Engineer: The target is the DUF6966 domain-containing protein from Actinomycetes.

Target sequence: MKPEDVRDDVARLAELLGEAVTLLERYGETRWASLLSASKRELLAGDAHGLLRLQNAFGGMGSLNDLLIMEANGHPVQRDDERNVNERLTALRSEISQLARKPSFDA

Starting antibody Fv, HC (VH) then LC (VL), numbered sequentially along each chain: VH: QVQLQQSGAELMKPGASVKISCKSTGYKIKYRIMEWIKQRPGHGLEWIGEILPYRDKTNYNEKFKGKATFTADTSSNTAYMQLSSLTFEDSAVYYCARPARPSSRSGMDYWGQGTSVTVSS VL: DIVMTQSPSSLSASLGGRVTITCKASQDIFDDLGWYQHRPGKGPRLLIHYAGDLAPGIPSRFSGGGSGRDYSFNISNLEPEDIATYYCLQYSSGSTFGGGTKLEIK

Backbone model:
Amino acid sequence: MKPEDVRDDVARLAELLGEAVTLLERYGETRWASLLSASKRELLAGDAHGLLRLQNAFGGMGSLNDLLIMEANGHPVQRDDERNVNERLTALRSEISQLARKPSFDA
Amino acid sequence: QVQLQQSGAELMKPGASVKISCKSTGYKIKYRIMEWIKQRPGHGLEWIGEILPYRDKTNYNEKFKGKATFTADTSSNTAYMQLSSLTFEDSAVYYCARPARPSSRSGMDYWGQGTSVTVSS
Amino acid sequence: DIVMTQSPSSLSASLGGRVTITCKASQDIFDDLGWYQHRPGKGPRLLIHYAGDLAPGIPSRFSGGGSGRDYSFNISNLEPEDIATYYCLQYSSGSTFGGGTKLEIK
Repeated sequence: MKPEDVRDDVARLAELLGEAVTLLERYGETRWASLLSASKRELLAGDAHGLLRLQNAFGGMGSLNDLLIMEANGHPVQRDDERNVNERLTALRSEISQLARKPSFDA
Repeated sequence: QVQLQQSGAELMKPGASVKISCKSTGYKIKYRIMEWIKQRPGHGLEWIGEILPYRDKTNYNEKFKGKATFTADTSSNTAYMQLSSLTFEDSAVYYCARPARPSSRSGMDYWGQGTSVTVSS
Repeated sequence: DIVMTQSPSSLSASLGGRVTITCKASQDIFDDLGWYQHRPGKGPRLLIHYAGDLAPGIPSRFSGGGSGRDYSFNISNLEPEDIATYYCLQYSSGSTFGGGTKLEIK
């Protein structure tokens, strides 16, 4: 594994986390947004705690993977927009999770 | 207005099973985690586990695997916990509770009134 | 499973006084920690969530802090209604209550 490959993965992960933070803040999930923002900041600083925080966000029941943005759950979203918002959230979650699990980060 | 209404007190014999209900008004349980908690006199509070109905997911405290079983009926907006093979140590007050936000990582600020289960011979 | 170690198991203090209760987690819980009050004959009541944020309607004489694995809870200006057992709860991975702290007021 080359050092520049790890830096590229960190840069991509930070970009995705920024997009996720923006989405989560827009739809009233300020605590999830704060957690991912802290993870992004730590990752960019080379702090291993950033990856652990991120992995914890995707672990277990009630994690980020279980989140649905819905008017019925009190989110500020129009019902017609729910599908598109959750599809975007799912795409972000999938790529973030895939990058966070890469073997290069285990070293 | 969110309210969790639990079923009434139960007097049970050792070896029996009991099913406690938790009916929600003011929100739909389908998309929200429901938590279950045990309060045994002199032993403090114990987390039993949780259910997320729309994913058909449960997560049990290891201590209660095989003892507790969670189900939910989204059409009646009611969550259930069944306790099997009752012993004297199962005598407790049992609570259902909901995290205040859609994620369980927001604390449980909505609690049922509690259901007392007494196991005696 | 995350183990929560709560200290002390009991406390005695005077009206108007101040107490501190601590919880230590077996791993980082990322501020996913609540503090609960359990008064005799009543159901549990959330006082603080996210380690330091007061729940709605809770007086500011209750406070919390800490991070990582080490968390604290304070009650100032103790009142008779504060006689209760207090619990921390981690909700970062599953949930785990601390062992509780029984508060008595002389």

Analyst: Every structure here is a computer prediction, and every binding outcome is an estimate from the predicted interfaces; none of it has been measured.

Engineer: Trial 1 makes the LC mutation L33V. What does Leu33 do, and what follows?

Analyst: Leu33 sits in CDR-L1 and has no steady contact with the target. Predicted affinity is about the same, so the incumbent stays. Val33 also makes no steady contact, although HC Arg105 now reaches target Gly62 and Ser63. A small trim between two greasy side chains away from the target probably matters little.

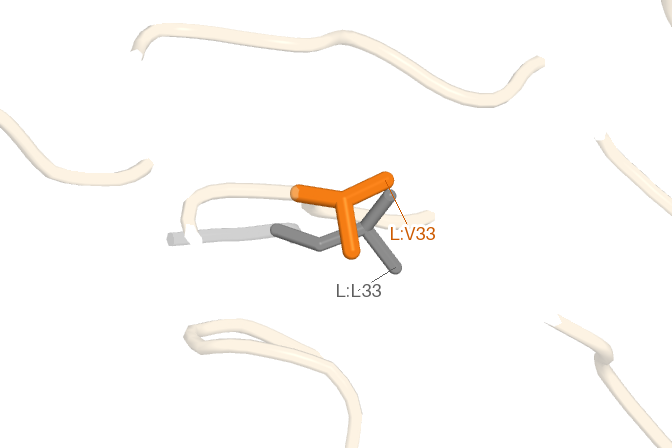
LC L33V, with the old side chain in gray and the new one in orange; no target residue, which would be blue, is close enough to be drawn. Each close-up shows one of several predicted models, with close polar atoms joined by dashes; the description keeps to bonds found in a majority of the models.

Engineer: Trial 2 pairs two neighbouring HC mutations, S103T and S104R. What do the serines touch?

Analyst: Both are in CDR-H3. Ser103 hydrogen-bonds to the backbone of target Gly62, while Ser104 only grazes target Met61 and Gly62. The pair is predicted to bind much worse, and the incumbent stays. The prediction no longer settles on a placement, so there are no new contacts to read. Arginine's bulk and charge may fit poorly where a small serine sat, but the pair doesn't separate the two changes.

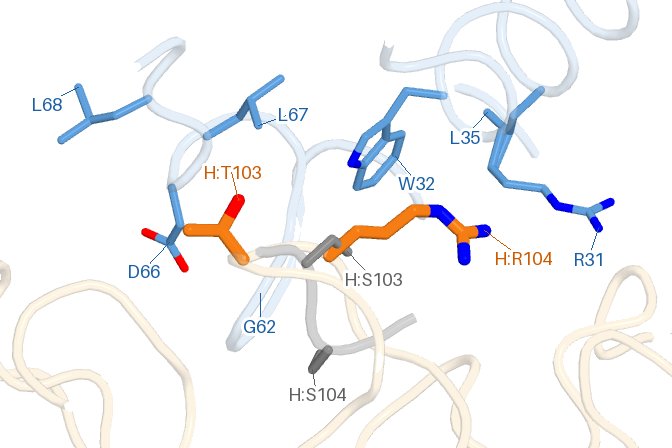
HC S103T and S104R, near target residues including Trp32, Gly62, Asp66 and Leu67.

Engineer: Trial 3 is LC A51G. Does Ala51 face the target?

Analyst: It belongs to CDR-L2 but has no steady target contact. The mutation leaves predicted affinity essentially where it was, and the incumbent is kept. Gly51 has no steady contact either, so losing one methyl group here probably costs the interface nothing direct.

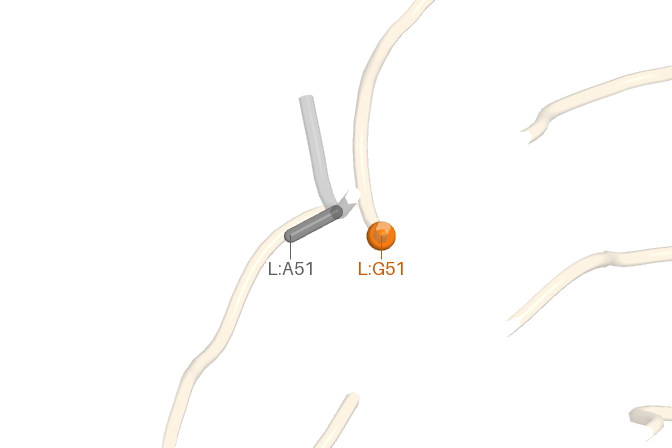
LC A51G, with no target residue close enough to be drawn.

Engineer: Trial 4 is HC E50F, an acidic side chain exchanged for an aromatic one. What is Glu50's role?

Analyst: Glu50, in CDR-H2, packs against target Met61. With Phe50, the design is predicted to bind much worse, so the incumbent stays. No reliable placement emerges, which leaves the new contacts unknown. Phenylalanine might seem a natural partner for methionine, but its bulk, or the loss of the negative charge, may not suit this spot.

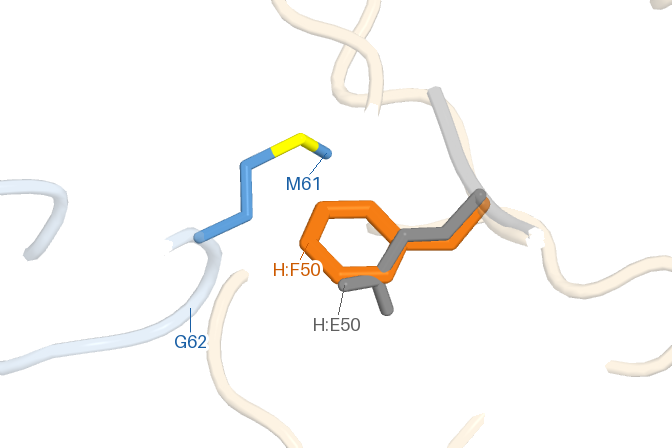
HC E50F, with the variant laid onto the earlier design's pose, near target Met61 and Gly62.

Engineer: Trial 5 is HC R105P. What does Arg105 hold?

Analyst: Arg105 is in CDR-H3. It packs on target Trp32 and hydrogen-bonds to the backbone of target Asn56 and Gly59. Predicted affinity is far lower with proline, and the incumbent remains. The predicted complex loses its definition. Proline's side chain cannot make arginine's hydrogen bonds, and its rigid ring may also disturb the loop.

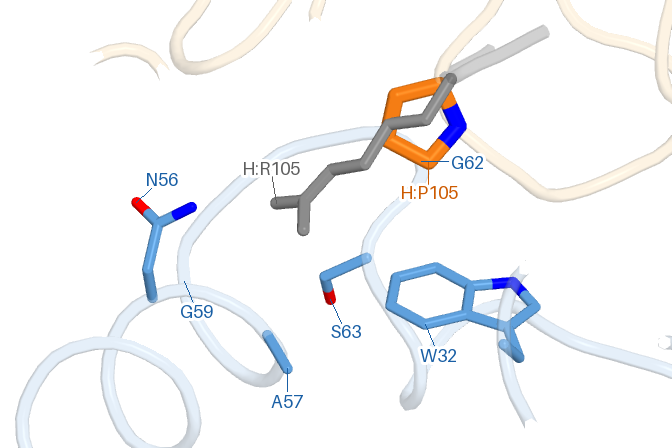
HC R105P, near target residues including Trp32, Asn56, Gly59 and Gly62.

Engineer: Trial 6 combines HC S103V with LC F30I. What do those two residues contribute?

Analyst: HC Ser103 hydrogen-bonds to the backbone of target Gly62. LC Phe30, in CDR-L1, packs on target Arg53 and Asn56. Together the mutations are predicted to bind worse, and the incumbent stays. Again the pose is too uncertain to show what Val103 and Ile30 touch. Valine cannot keep the serine's hydrogen bond and isoleucine lacks an aromatic ring; either loss could contribute.

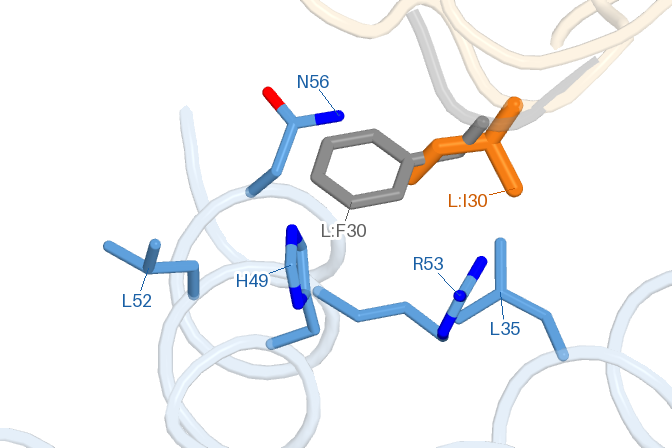
LC F30I, near target residues including His49, Leu52, Arg53 and Asn56.

Engineer: Trial 7 changes two HC arginines at once, R55N and R101N. Both have charged partners, don't they?

Analyst: Yes. Arg55, in CDR-H2, has a salt bridge with target Asp66 and a hydrogen bond to the backbone of target Asn65, though it also lies near the like-charged target Arg93. Arg101, in CDR-H3, has a salt bridge with target Glu29. Predicted affinity barely moves, so the incumbent stays. Neither asparagine makes a steady contact, while HC Arg105 gains contact with target Gly62 and Ser63. Those gains may offset the lost charge pairs.

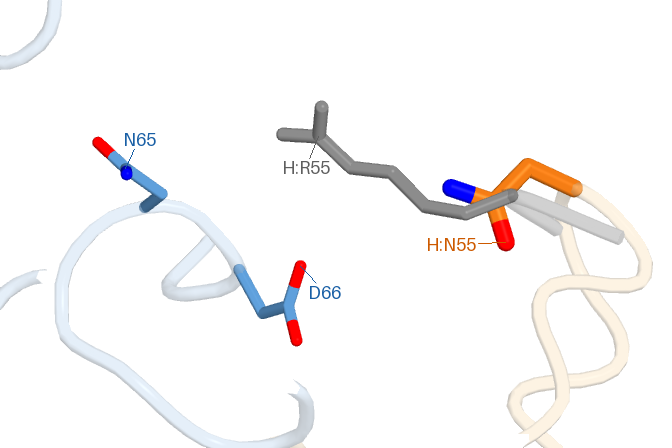
HC R55N, near target Asn65 and Asp66.

Engineer: Trial 8 returns to HC Arg105 with R105N, joined by LC F30G. What is at stake?

Analyst: At stake are Arg105's contacts with target Trp32, Asn56 and Gly59, and Phe30's packing on target Arg53 and Asn56. The pair is predicted to bind about as well as the incumbent, which is retained. Asn105 only skims target Met61 and Gly62, and Gly30 has no steady contact. Elsewhere, HC Ser103 packs on target Leu67 and LC Asp31 forms a salt bridge with target Arg31. That new charge pair may compensate for some of the loss.

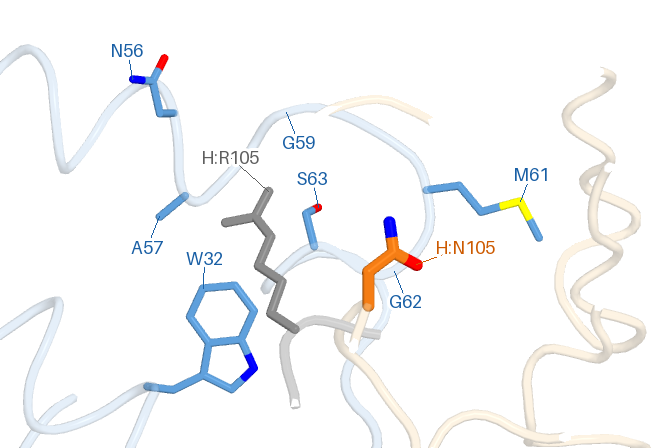
HC R105N, near target residues including Trp32, Asn56, Gly59 and Met61.

Engineer: Trial 9 pairs HC R101Q with HC G107A. What do the originals touch?

Analyst: Arg101 has its salt bridge with target Glu29; Gly107, also in CDR-H3, has no steady contact. This pair is predicted to bind much better and becomes the incumbent. Neither Gln101 nor Ala107 touches the target steadily. HC Ser103 now packs on target Leu67, and HC Arg105 on target Ser63. These modest gains don't explain so large a change, and the two mutations can't be credited separately.

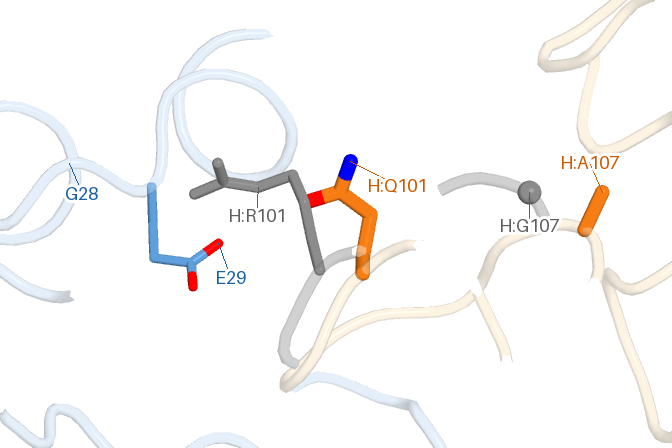
HC R101Q and G107A, near target Gly28 and Glu29.

Engineer: Trial 10 is LC S92N. Which contact is being altered?

Analyst: Ser92, in CDR-L3, hydrogen-bonds to target Asn56. Predicted affinity is higher with asparagine, and S92N joins the incumbent. Asn92 keeps that hydrogen bond. HC Arg105 now also hydrogen-bonds to and packs on target Asn56, though it gives up its contact with Ser63. A longer polar side chain probably suits this polar neighbour.

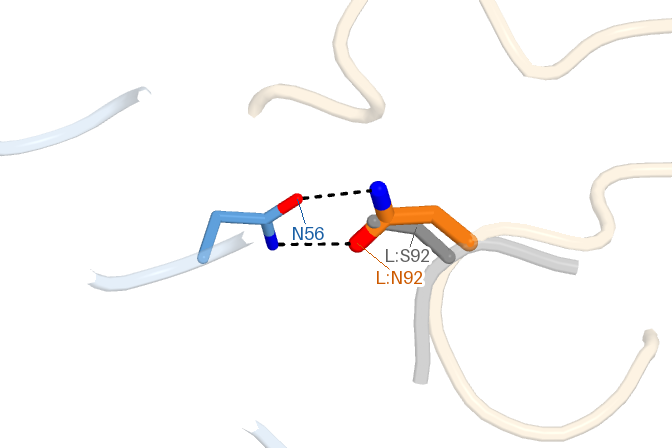
LC S92N, near target Asn56.

Engineer: Trial 11 joins HC Y31W to LC D31E. What do Tyr31 and Asp31 do in the incumbent?

Analyst: HC Tyr31, in CDR-H1, packs on target Leu68 and Met70. LC Asp31, in CDR-L1, comes only marginally close to target Arg31. The outcome is level with the incumbent, which stays. Trp31 keeps both hydrophobic contacts, and Glu31 forms a salt bridge with target Arg53. One large aromatic apparently substitutes for the other.

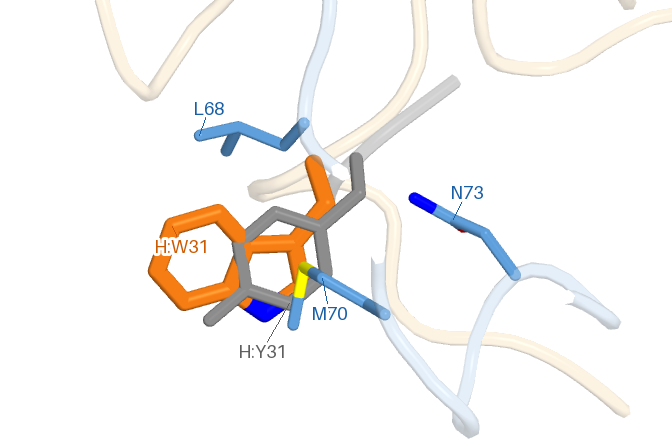
HC Y31W, near target Leu68, Met70 and Asn73.

Engineer: Trial 12 is LC Y50V. What does Tyr50 rest on?

Analyst: Tyr50, in CDR-L2, packs on target Arg31. Predicted affinity is roughly unchanged, and the incumbent holds. Val50 still packs on Arg31, though HC Arg105 loses its hydrogen bond to the Gly59 backbone. A smaller aliphatic side chain seems enough to cover part of the arginine.

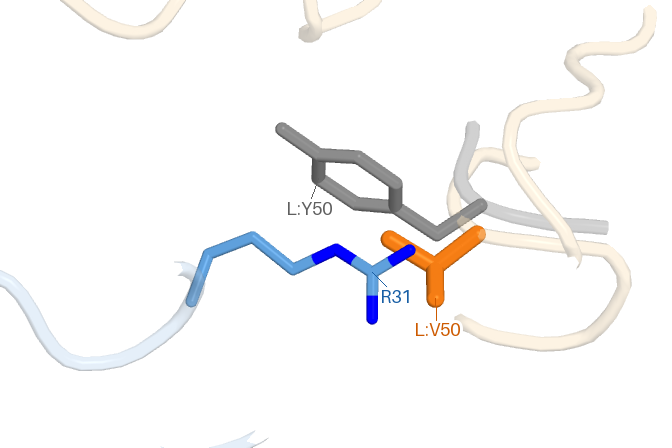
LC Y50V, near target Arg31.

Engineer: Trial 13 combines HC Y31I with LC Y50E. Which contacts are exposed to change?

Analyst: Tyr31's packing on target Leu68 and Met70, and Tyr50's on target Arg31. The double mutant is predicted to bind much worse, and the incumbent stays. Ile31 packs on target Ala72 instead. Glu50 still packs on Arg31 and adds a salt bridge, while HC Tyr54 gains a hydrogen bond to the Asp66 backbone. Loss of the aromatic at HC 31 is a plausible cause, but the pairing leaves it unproven.

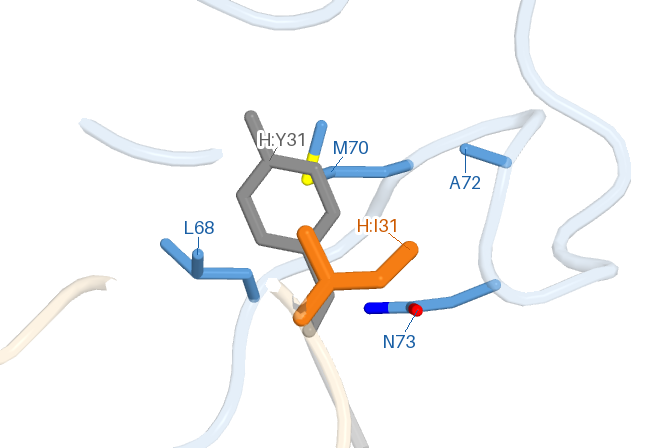
HC Y31I, near target Leu68, Met70, Ala72 and Asn73.

Engineer: Trial 14 pairs HC Y31N with HC L52W. What does Leu52 add to the picture?

Analyst: Leu52, in CDR-H2, packs on target Asp66, while Tyr31 covers Leu68 and Met70. This pair is predicted to bind far worse, so the incumbent is kept. Asn31 merely brushes target Ala72; Trp52 still packs on Asp66. HC Arg55 gains contacts with Asp66 and Leu68, but HC Arg105 loses some at Asn56 and Gly59, and LC Asp32 loses a salt bridge with target Arg31. A small polar asparagine is a poor match for a hydrophobic patch, though Trp52 may share the blame.

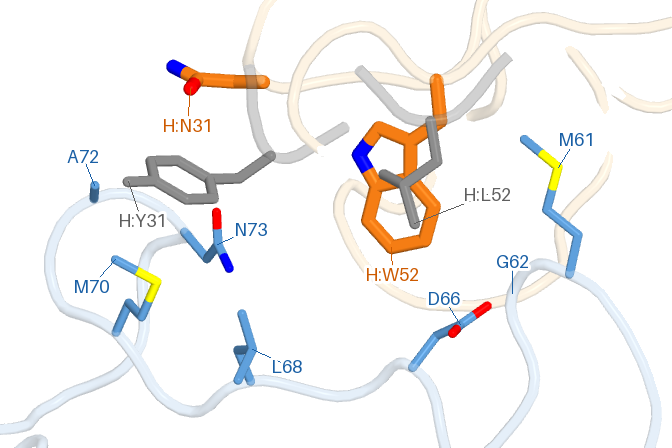
HC Y31N and L52W, near target residues including Met61, Asp66, Leu68 and Met70.

Engineer: Trial 15 tests HC position 52 alone, with L52G. What happens to the Asp66 contact?

Analyst: Leu52 supplies that contact in the incumbent. L52G is predicted to bind worse, and the incumbent stays. Gly52 is left with only a slight approach to target Met61, and HC Tyr31 loses its packing on Leu68. With no side chain, glycine probably leaves this part of the interface underfilled.

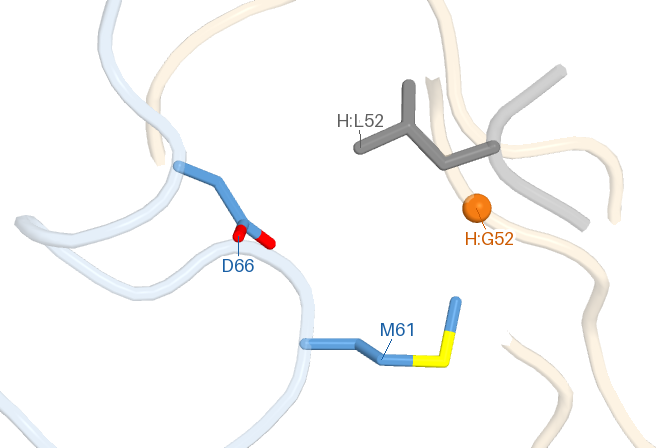
HC L52G, near target Met61 and Asp66.

Engineer: Trial 16 is HC P99N. Does Pro99 meet the target?

Analyst: Pro99 is in CDR-H3 but makes no steady contact. The mutation is predicted to bind better and is carried forward in the new incumbent. Asn99 doesn't touch the target steadily either. Instead, HC Leu52 gains Met61, HC Tyr54 hydrogen-bonds to the Asp66 backbone, and HC Arg105 packs on Gly62 but no longer on Asn56. LC Asp32 loses its salt bridge with target Arg31. Any benefit is presumably indirect, perhaps from relieving proline's rigidity.

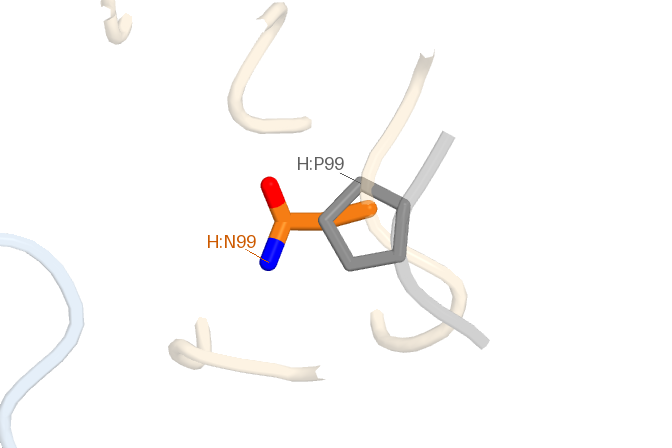
HC P99N, with no target residue close enough to be drawn.

Engineer: Trial 17 is LC Y50L. What is the comparison?

Analyst: Tyr50 packs on target Arg31 in the incumbent. Predicted affinity is about equal with leucine, so the incumbent stays. Leu50 keeps the Arg31 contact. The LC Phe30 backbone hydrogen-bonds to Arg31 and LC Asp32 forms a salt bridge with it, while HC Lys57 and Asn59 lose contact with Met61. As with valine, an aliphatic side chain appears sufficient.

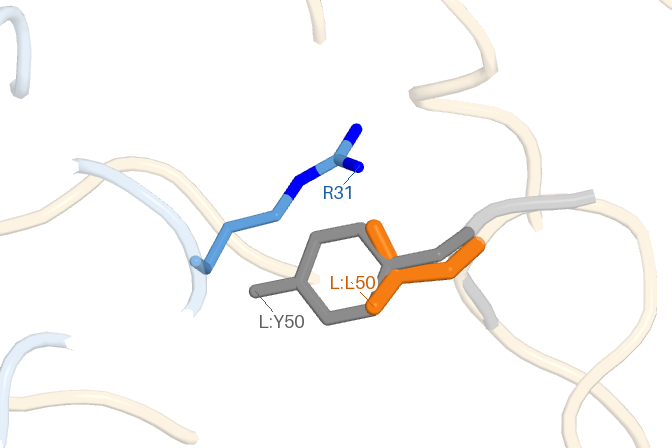
LC Y50L, near target Arg31.

Engineer: Which design finishes best?

Analyst: The incumbent from trial 16, carrying HC P99N, R101Q and G107A with LC S92N. It is predicted to bind much better than the start.

Final design, HC then LC: VH: QVQLQQSGAELMKPGASVKISCKSTGYKIKYRIMEWIKQRPGHGLEWIGEILPYRDKTNYNEKFKGKATFTADTSSNTAYMQLSSLTFEDSAVYYCARNAQPSSRSAMDYWGQGTSVTVSS VL: DIVMTQSPSSLSASLGGRVTITCKASQDIFDDLGWYQHRPGKGPRLLIHYAGDLAPGIPSRFSGGGSGRDYSFNISNLEPEDIATYYCLQYNSGSTFGGGTKLEIK

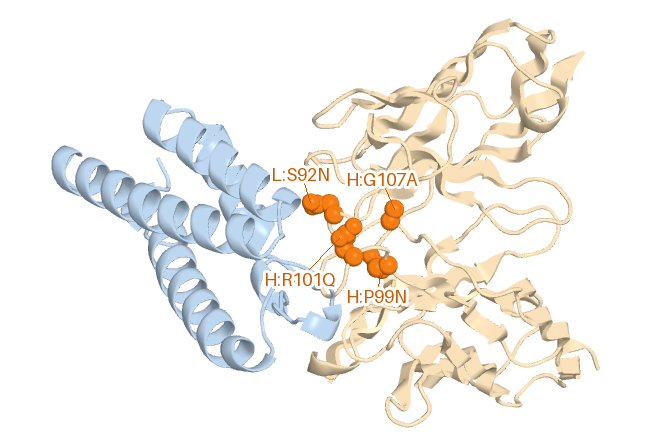
The whole final complex, with the target in pale blue, the binder in pale orange, and the side chains that differ from the start as orange spheres.

Engineer: What does this target want from a binder?

Analyst: The predictions favor a large aromatic at HC 31, over target Leu68 and Met70: tryptophan holds level, while isoleucine and asparagine appear only in losing pairs. At HC 52 they favor leucine over glycine, near Met61 and Asp66. HC 50 should avoid phenylalanine.

At HC 105, arginine reaches Asn56, Gly59 and Gly62, and proline is to be avoided. Asparagine is tolerated alongside LC F30G, so arginine isn't strictly required. LC 92 favors a polar side chain for Asn56, asparagine above serine. LC 50 needs only some packing on Arg31, which tyrosine, valine and leucine all provide; glutamate remains unresolved.

Charge pairs deserve caution. The Arg101 salt bridge with Glu29 is lost in one level pair and one much better pair, so it looks dispensable. HC 103 and LC 30 stay uncertain because they change only in pairs. Finally, HC P99N suggests that a CDR-H3 residue without target contact can still matter.